# A minibinder on the strand edge and helical flank of an MmcQ/YjbR protein

The binder covers an exposed β-strand, the loops around it and an adjoining helical face of an MmcQ/YjbR family DNA-binding protein from Bacillota. Hydrophobic side chains fill the middle of this surface, and charged ones line its rim.

Target sequence: MLRHRHNRKWFAVVMEVPRCKLHLEGEGTVDVLNLKCEPLMIGPLRHEPGVLPAYHMNKEHWITILLDSPFPPETIRSLLDLSFDLTR

Starting binder, 79 residues: QSLAENERELRRLLRRLSKYPEIAAIFRDVLERLIRAGEVVIEPLGAGAPDEDAPPDLPKDPSIRPRFVIRPADPAASQ

Predicted complex (target, then binder):
């Protein structure tokens, strides 16, 4: 059973990460958004352009989205809403 | 965290996202409503460094820039 530590849960994290930390080519940093997801969604989402394995977060429950990518903004809205619902 | 503090952090977050205008609009739509309803908190990570919202384990890497953490508000605090 999970403790209260999970109930103070973040559901969205915005950060700037060096490309090398994400195994991306090139110099500099990228802007990323980490969101919590249902474990069953993670596999399919990882096939979408701009979605990476979770950076700095549990890879079984989170994904990382590159904000400078073709990933659809309206899908981000849906994922943001879902992440909030998962952490209530 | 007070409503005024949440609104200030939202403005900072939207400024950070301003180069992605469609994403910034989504964050504004979603978070303005949730903040006004008392359902979320936007936090700068790392209370020790102003304007540096990094998790505690990131001070070693100065190339990592501010993070914003968004979490549900405590239910009792919204009353």
């Amino acid at each position: 059973m999970l403790r209260h530590r999970h109930n103070r849960k973040w559901f969205a994290v915005v950060m700037e990460v060096p490309r090398c930390k994400l195994h991306l080519e090139g110099e500099g940093t990228v802007d990323v958004l980490n969101l919590k997801c249902e474990p069953l969604m993670i596999g399919p989402l990882r096939h979408e352009p701009g979605v990476l394995p979770a950076y700095h977060m549990n890879k079984e429950h989170w994904i990382t989205i590159l904000l400078d990518s073709p990933f659809p903004p309206e899908t981000i809205r849906s994922l943001l809403d879902l992440s909030f619902d998962l952490t209530r | 965290q007070s409503l005024a503090e949440n609104e200030r952090e939202l403005r900072r977050l939207l400024r950070r996202l301003s180069k992605y205008p469609e994403i910034a609009a989504i964050f504004r739509d979603v978070l303005e409503r949730l903040i006004r309803a008392g359902e979320v908190v936007i936090e700068p990570l790392g209370a020790g460094a102003p304007d540096e919202d990094a998790p505690p384990d990131l001070p070693k890497d100065p190339s990592i820039r501010p993070r914003f953490v968004i979490r549900p508000a405590d239910p009792a605090a919204s009353q």

The binder's second strand pairs with the target's strand around Phe11 to Val14, while its second helix lies across the target's Leu33, Ile76, Leu80 and Phe84. Every structure and every effect on binding described here comes from computational prediction, not from measurement.

## The paired strand

In round 1, P72V is predicted to stabilize the complex. The binder's Pro72, in the second strand, rests on the target's Phe11 and Thr87. Valine keeps these contacts, reaches Phe84 and Arg88, and forms a backbone hydrogen bond with Lys9. Proline has no amide hydrogen to donate, so valine probably helps both by extending the strand pairing and by packing more widely. The mutation enters the parent sequence.

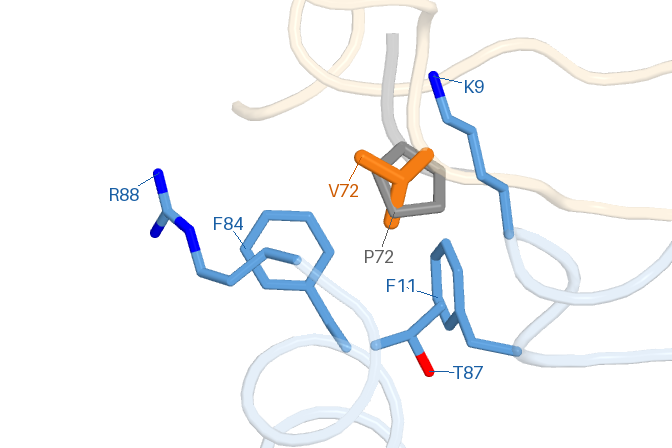
P72V, with the old side chain in gray, the new one in orange, and the target's Lys9, Phe11, Phe84, Thr87 and Arg88 in blue. Here and below, any dashes link polar atoms that lie close in one sampled model; the text goes by what most predictions agree on, which may be fewer bonds.

Round 2 tests R67Y in the same strand, and computed binding goes down. Arginine only grazes the target's Val14 and Met15, whereas tyrosine settles against Met15. The contacts do not explain the loss, and Arg67 stays.

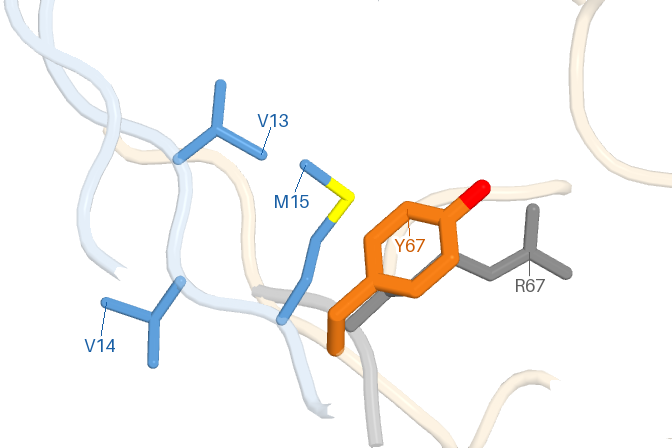
R67Y beside the target's Val13, Val14 and Met15.

I70E, in round 3, is computed to be unfavorable. The binder's Ile70 packs against the target's Phe11 and Ala12 and pairs with their backbone. Glutamate holds no lasting contact, the binder shifts, and Val72 loses its bond to Lys9. A carboxylate is probably too costly to bury here, so isoleucine remains.

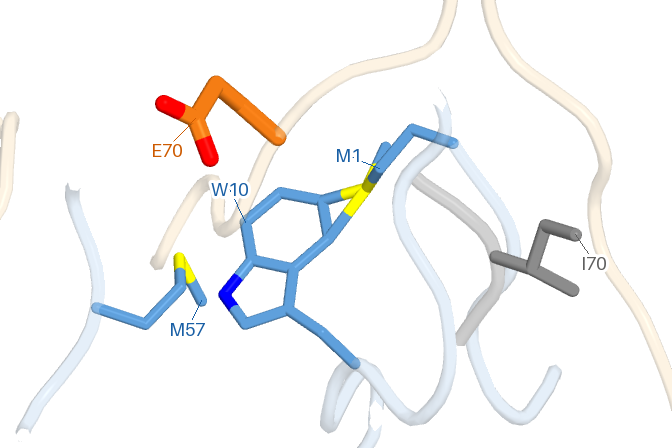
I70E near the target's Met1, Trp10 and Met57, with the old binder superposed on the new pose.

## The hydrophobic face and its margins

In round 4, I23K ranks lower than the parent sequence. Ile23, in the binder's second helix, lies on the target's Leu67 and Ile76. Lysine still touches both, adds Pro73, and hydrogen-bonds to the backbone of Leu67, Ser69 and Phe71. These bonds may not repay the cost of drawing a charge out of water, and the binder's Val30 also leaves the target's Leu80.

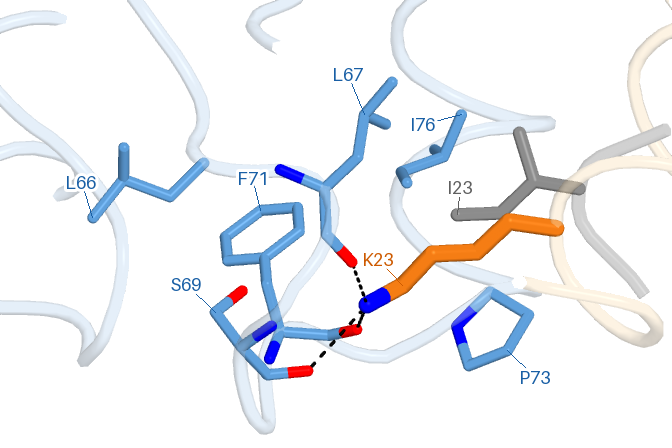
I23K among the target's Leu67, Ser69, Phe71, Pro73 and Ile76.

Round 5 brings V40M, which is predicted to destabilize the complex. Val40, in the binder's first strand, touches both Phe11 and Phe84 of the target, while methionine keeps only Phe11. A compact, branched side chain seems to fit between these rings better than a long, flexible one.

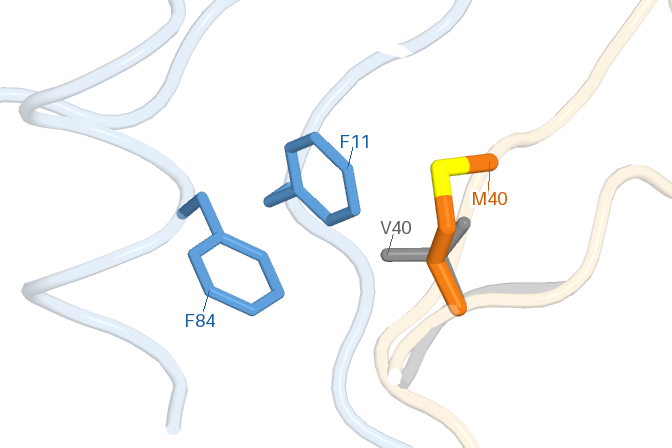
V40M with the target's Phe11 and Phe84.

With F27W in round 6, computed binding goes down. Phe27, in the binder's second helix, sits on the target's Leu33 and Leu80. Tryptophan retains both and adds Val14, so lost packing is not the cause. Its larger ring may crowd the site, though the contacts do not establish this.

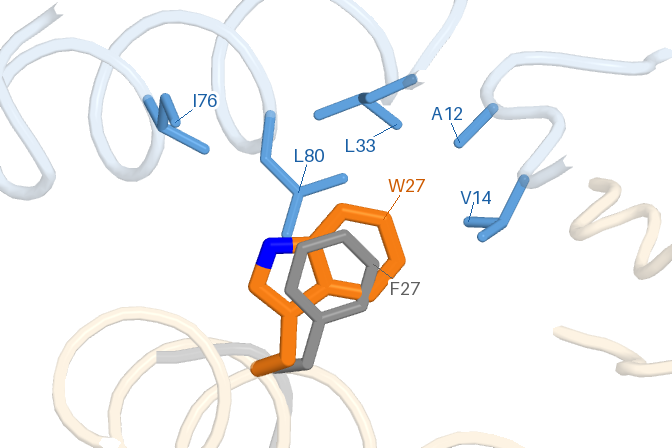
F27W against the target's Val14, Leu33, Ile76 and Leu80.

D57N, in the binder's long loop between its strands, ranks lower in round 7. Aspartate hydrogen-bonds to the target's Asn7, whereas asparagine lies against His56 instead. Losing that bond, or a negative charge near a basic target loop, may account for the decline. The parent sequence still carries only P72V.

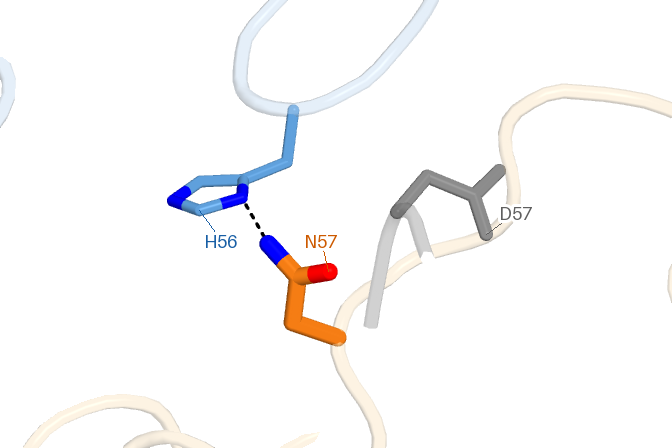
D57N near the target's His56, with the old binder superposed on the new pose.

Round 8 introduces L34R in the second helix, and it is computed to be favorable. Both leucine and arginine pack against the target's Phe84. Elsewhere, the binder's Leu31 gains the target's Phe11, and its Asp57 bonds to the backbone of His6 and Asn7. Arginine plausibly suits this margin because its hydrocarbon stem can cover the ring while its charge stays exposed near the target's Asp81. The mutation is kept.

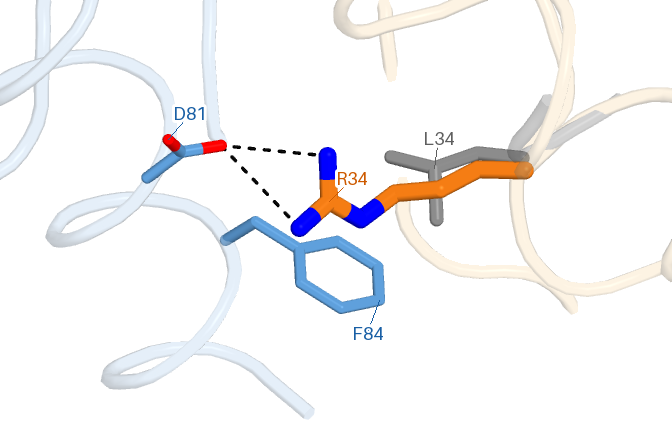
L34R beside the target's Asp81 and Phe84.

## The long loop

Computed binding goes up with P55S in round 9. The binder's Pro55 rests on the target's Trp10, whereas serine lies against His56 and forms a backbone hydrogen bond with it. The binder's Leu45 now touches Trp10, although Asp57 loses its bonds to His6 and Asn7. Removing the proline ring probably lets the loop settle differently. Ser55 joins Val72 and Arg34 in the parent sequence.

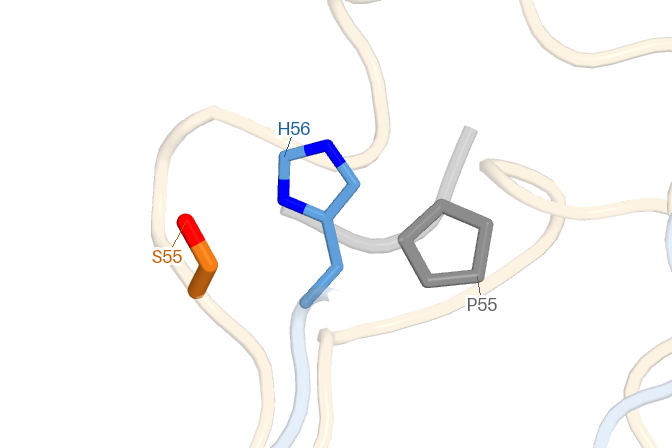
P55S at the target's His56, with the old binder superposed on the new pose.

In round 10, D51H is predicted to destabilize the complex. The binder's Asp51 packs against the target's Arg8 and Trp10 and hydrogen-bonds to the backbone of Lys9 and Trp10. Histidine makes no persistent contact, and nearby Pro50 and Asp53 lose hydrogen bonds too. A small carboxylate facing backbone amides appears to anchor this stretch.

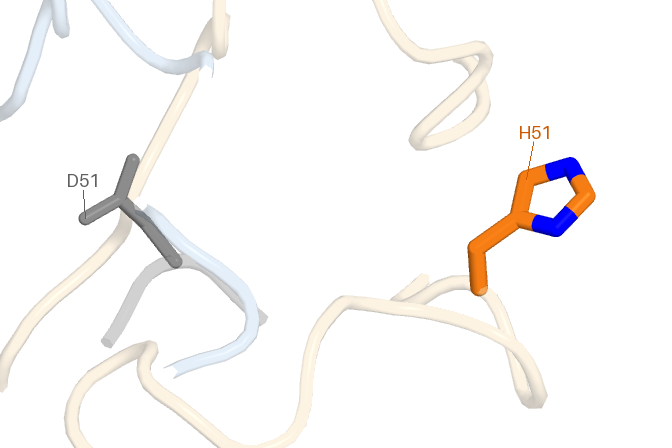
D51H, with the old binder superposed on the new pose and no target residue near enough to draw.

E52D ranks lower in round 11. The binder's Glu52 forms a salt bridge with the target's Arg8, a hydrogen bond with His6 and a backbone bond with Asn7. Aspartate has the same charge but sustains none of them, which suggests that the extra methylene matters for reach or for the shape of the loop.

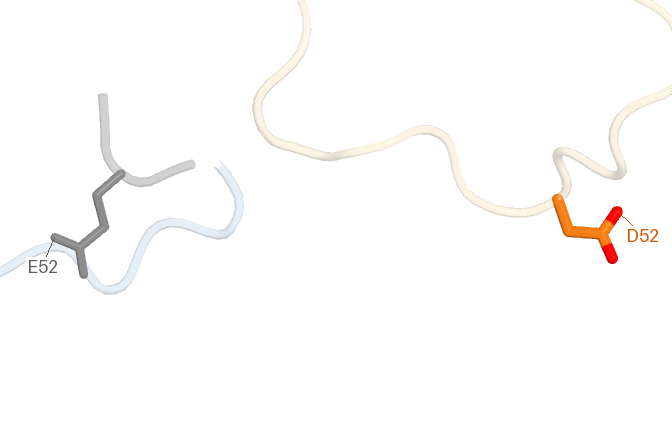
E52D, with the old binder superposed on the new pose and no target residue within drawing range.

Round 12, A49I, is computed to be unfavorable. The backbone of the binder's Ala49 hydrogen-bonds to the target's Asn7. Isoleucine has no stable contact, and the binder's Pro50 and Asp51 part from Asn7 and Arg8, respectively. A bulky, branched side chain may obstruct the loop's close approach.

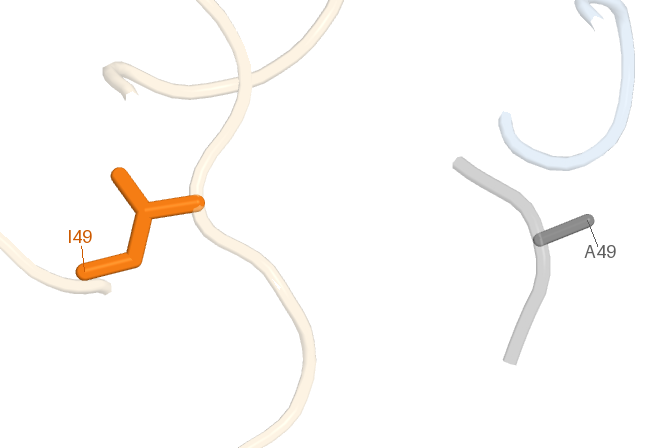
A49I, with the old binder superposed on the new pose and no target residue close enough to show.

## The charged rim and the Phe11 patch

R16K, in round 13, leaves computed binding about the same. At this position in the binder's first helix, arginine and lysine both form salt bridges with the target's Glu16 and Asp31. Either positive group seems adequate, and the parent sequence retains arginine.

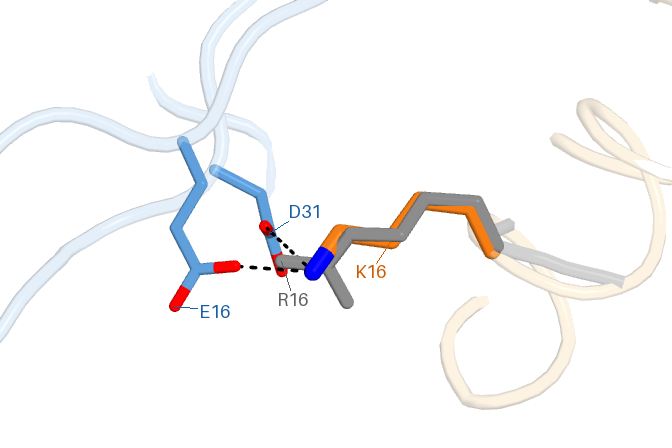
R16K with the target's Glu16 and Asp31.

In round 14, computed binding goes down with D74A, in the binder's tail. Aspartate only brushes the target's Lys9, and alanine only brushes Asn7. However, the binder's Arg34 and Arg71 now lie close to the target's Arg88 and Arg8, respectively, and Ala49 and Pro50 lose their bonds to Asn7. The acid may help indirectly, by offsetting positive charge.

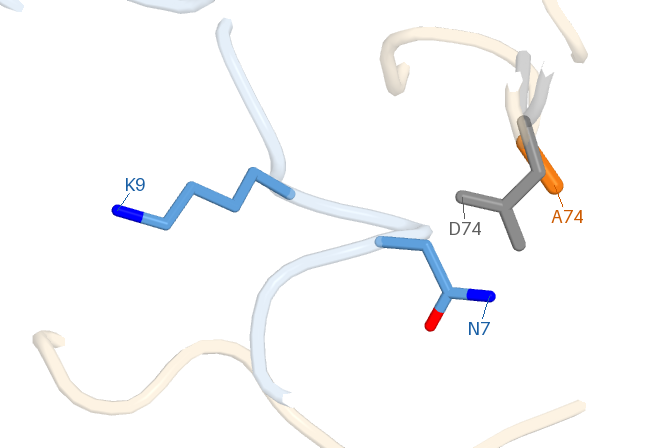
D74A near the target's Asn7 and Lys9.

L31Y ranks lower in round 15. Leu31, in the binder's second helix, packs against the target's Phe11, and tyrosine touches Leu80 as well. The contacts give no clear reason for the result, though the rigid ring or its hydroxyl may fit poorly here.

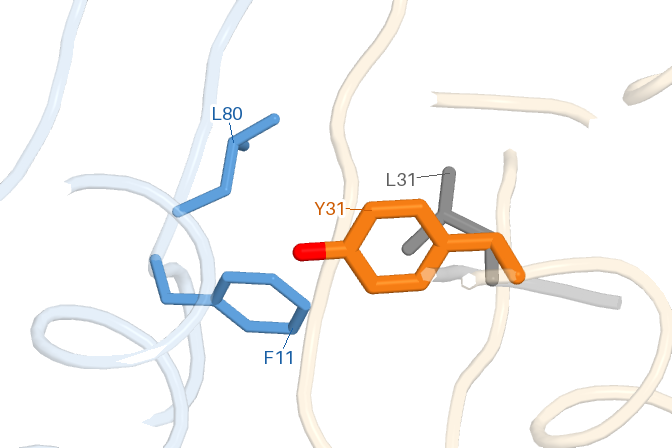
L31Y against the target's Phe11 and Leu80.

Round 16 tests I70Q, which is predicted to destabilize the complex severely. Glutamine loses the packing and backbone pairing that Ile70 makes with the target's Phe11 and Ala12. The binder shifts, and its long loop loses contacts with Asn7 and Trp10. Since neutral glutamine dislodges the strand as glutamate does, the likely problem is a polar side chain in place of a branched hydrophobic one, whatever its charge.

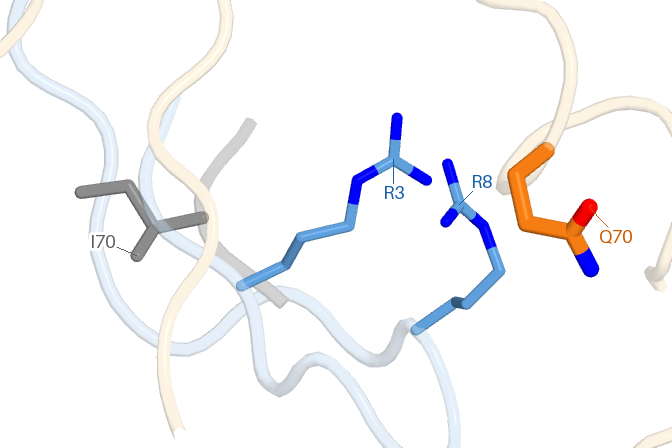
I70Q near the target's Arg3 and Arg8, with the old binder superposed on the new pose.

## The interface as a whole

The best design combines P72V, L34R and P55S. It ranks far higher than the starting binder, and its interface is predicted with confidence. In this model, the binder's Arg34 also forms a salt bridge with the target's Asp81.

Final sequence: QSLAENERELRRLLRRLSKYPEIAAIFRDVLERRIRAGEVVIEPLGAGAPDEDASPDLPKDPSIRPRFVIRVADPAASQ

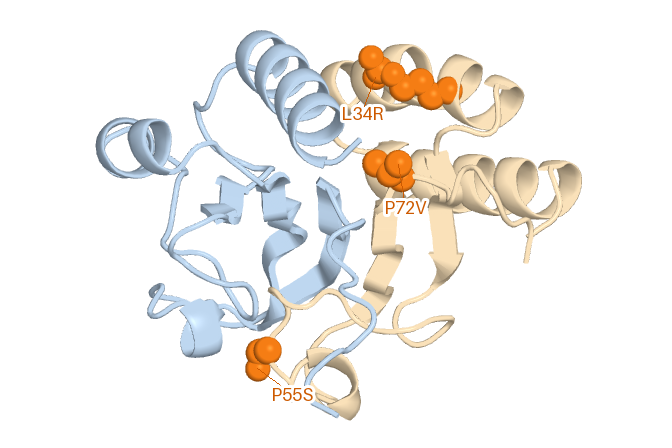
The final complex, with the target in pale blue, the binder in pale orange, and side chains that differ from the start as orange spheres.

The predictions favor a binder that pairs with the target's exposed strand, using Ile70 against Phe11 and Ala12, and Val72 to extend the pairing to Lys9. On the hydrophobic face, they favor the binder's Ile23, Phe27, Leu31 and Val40 over the larger or charged replacements tested. At the rim, they favor a long basic side chain at binder position 34 and accept either arginine or lysine at position 16.

In the binder's long loop, the models prefer a small residue at 49, aspartate at 51 and 57, glutamate at 52 and serine over proline at 55, with an acid also retained at 74 in the tail. The changes to avoid are polar side chains at position 70, extra bulk where packing is already close, and removal or shortening of the acids facing the target's basic loop from His6 to Lys9.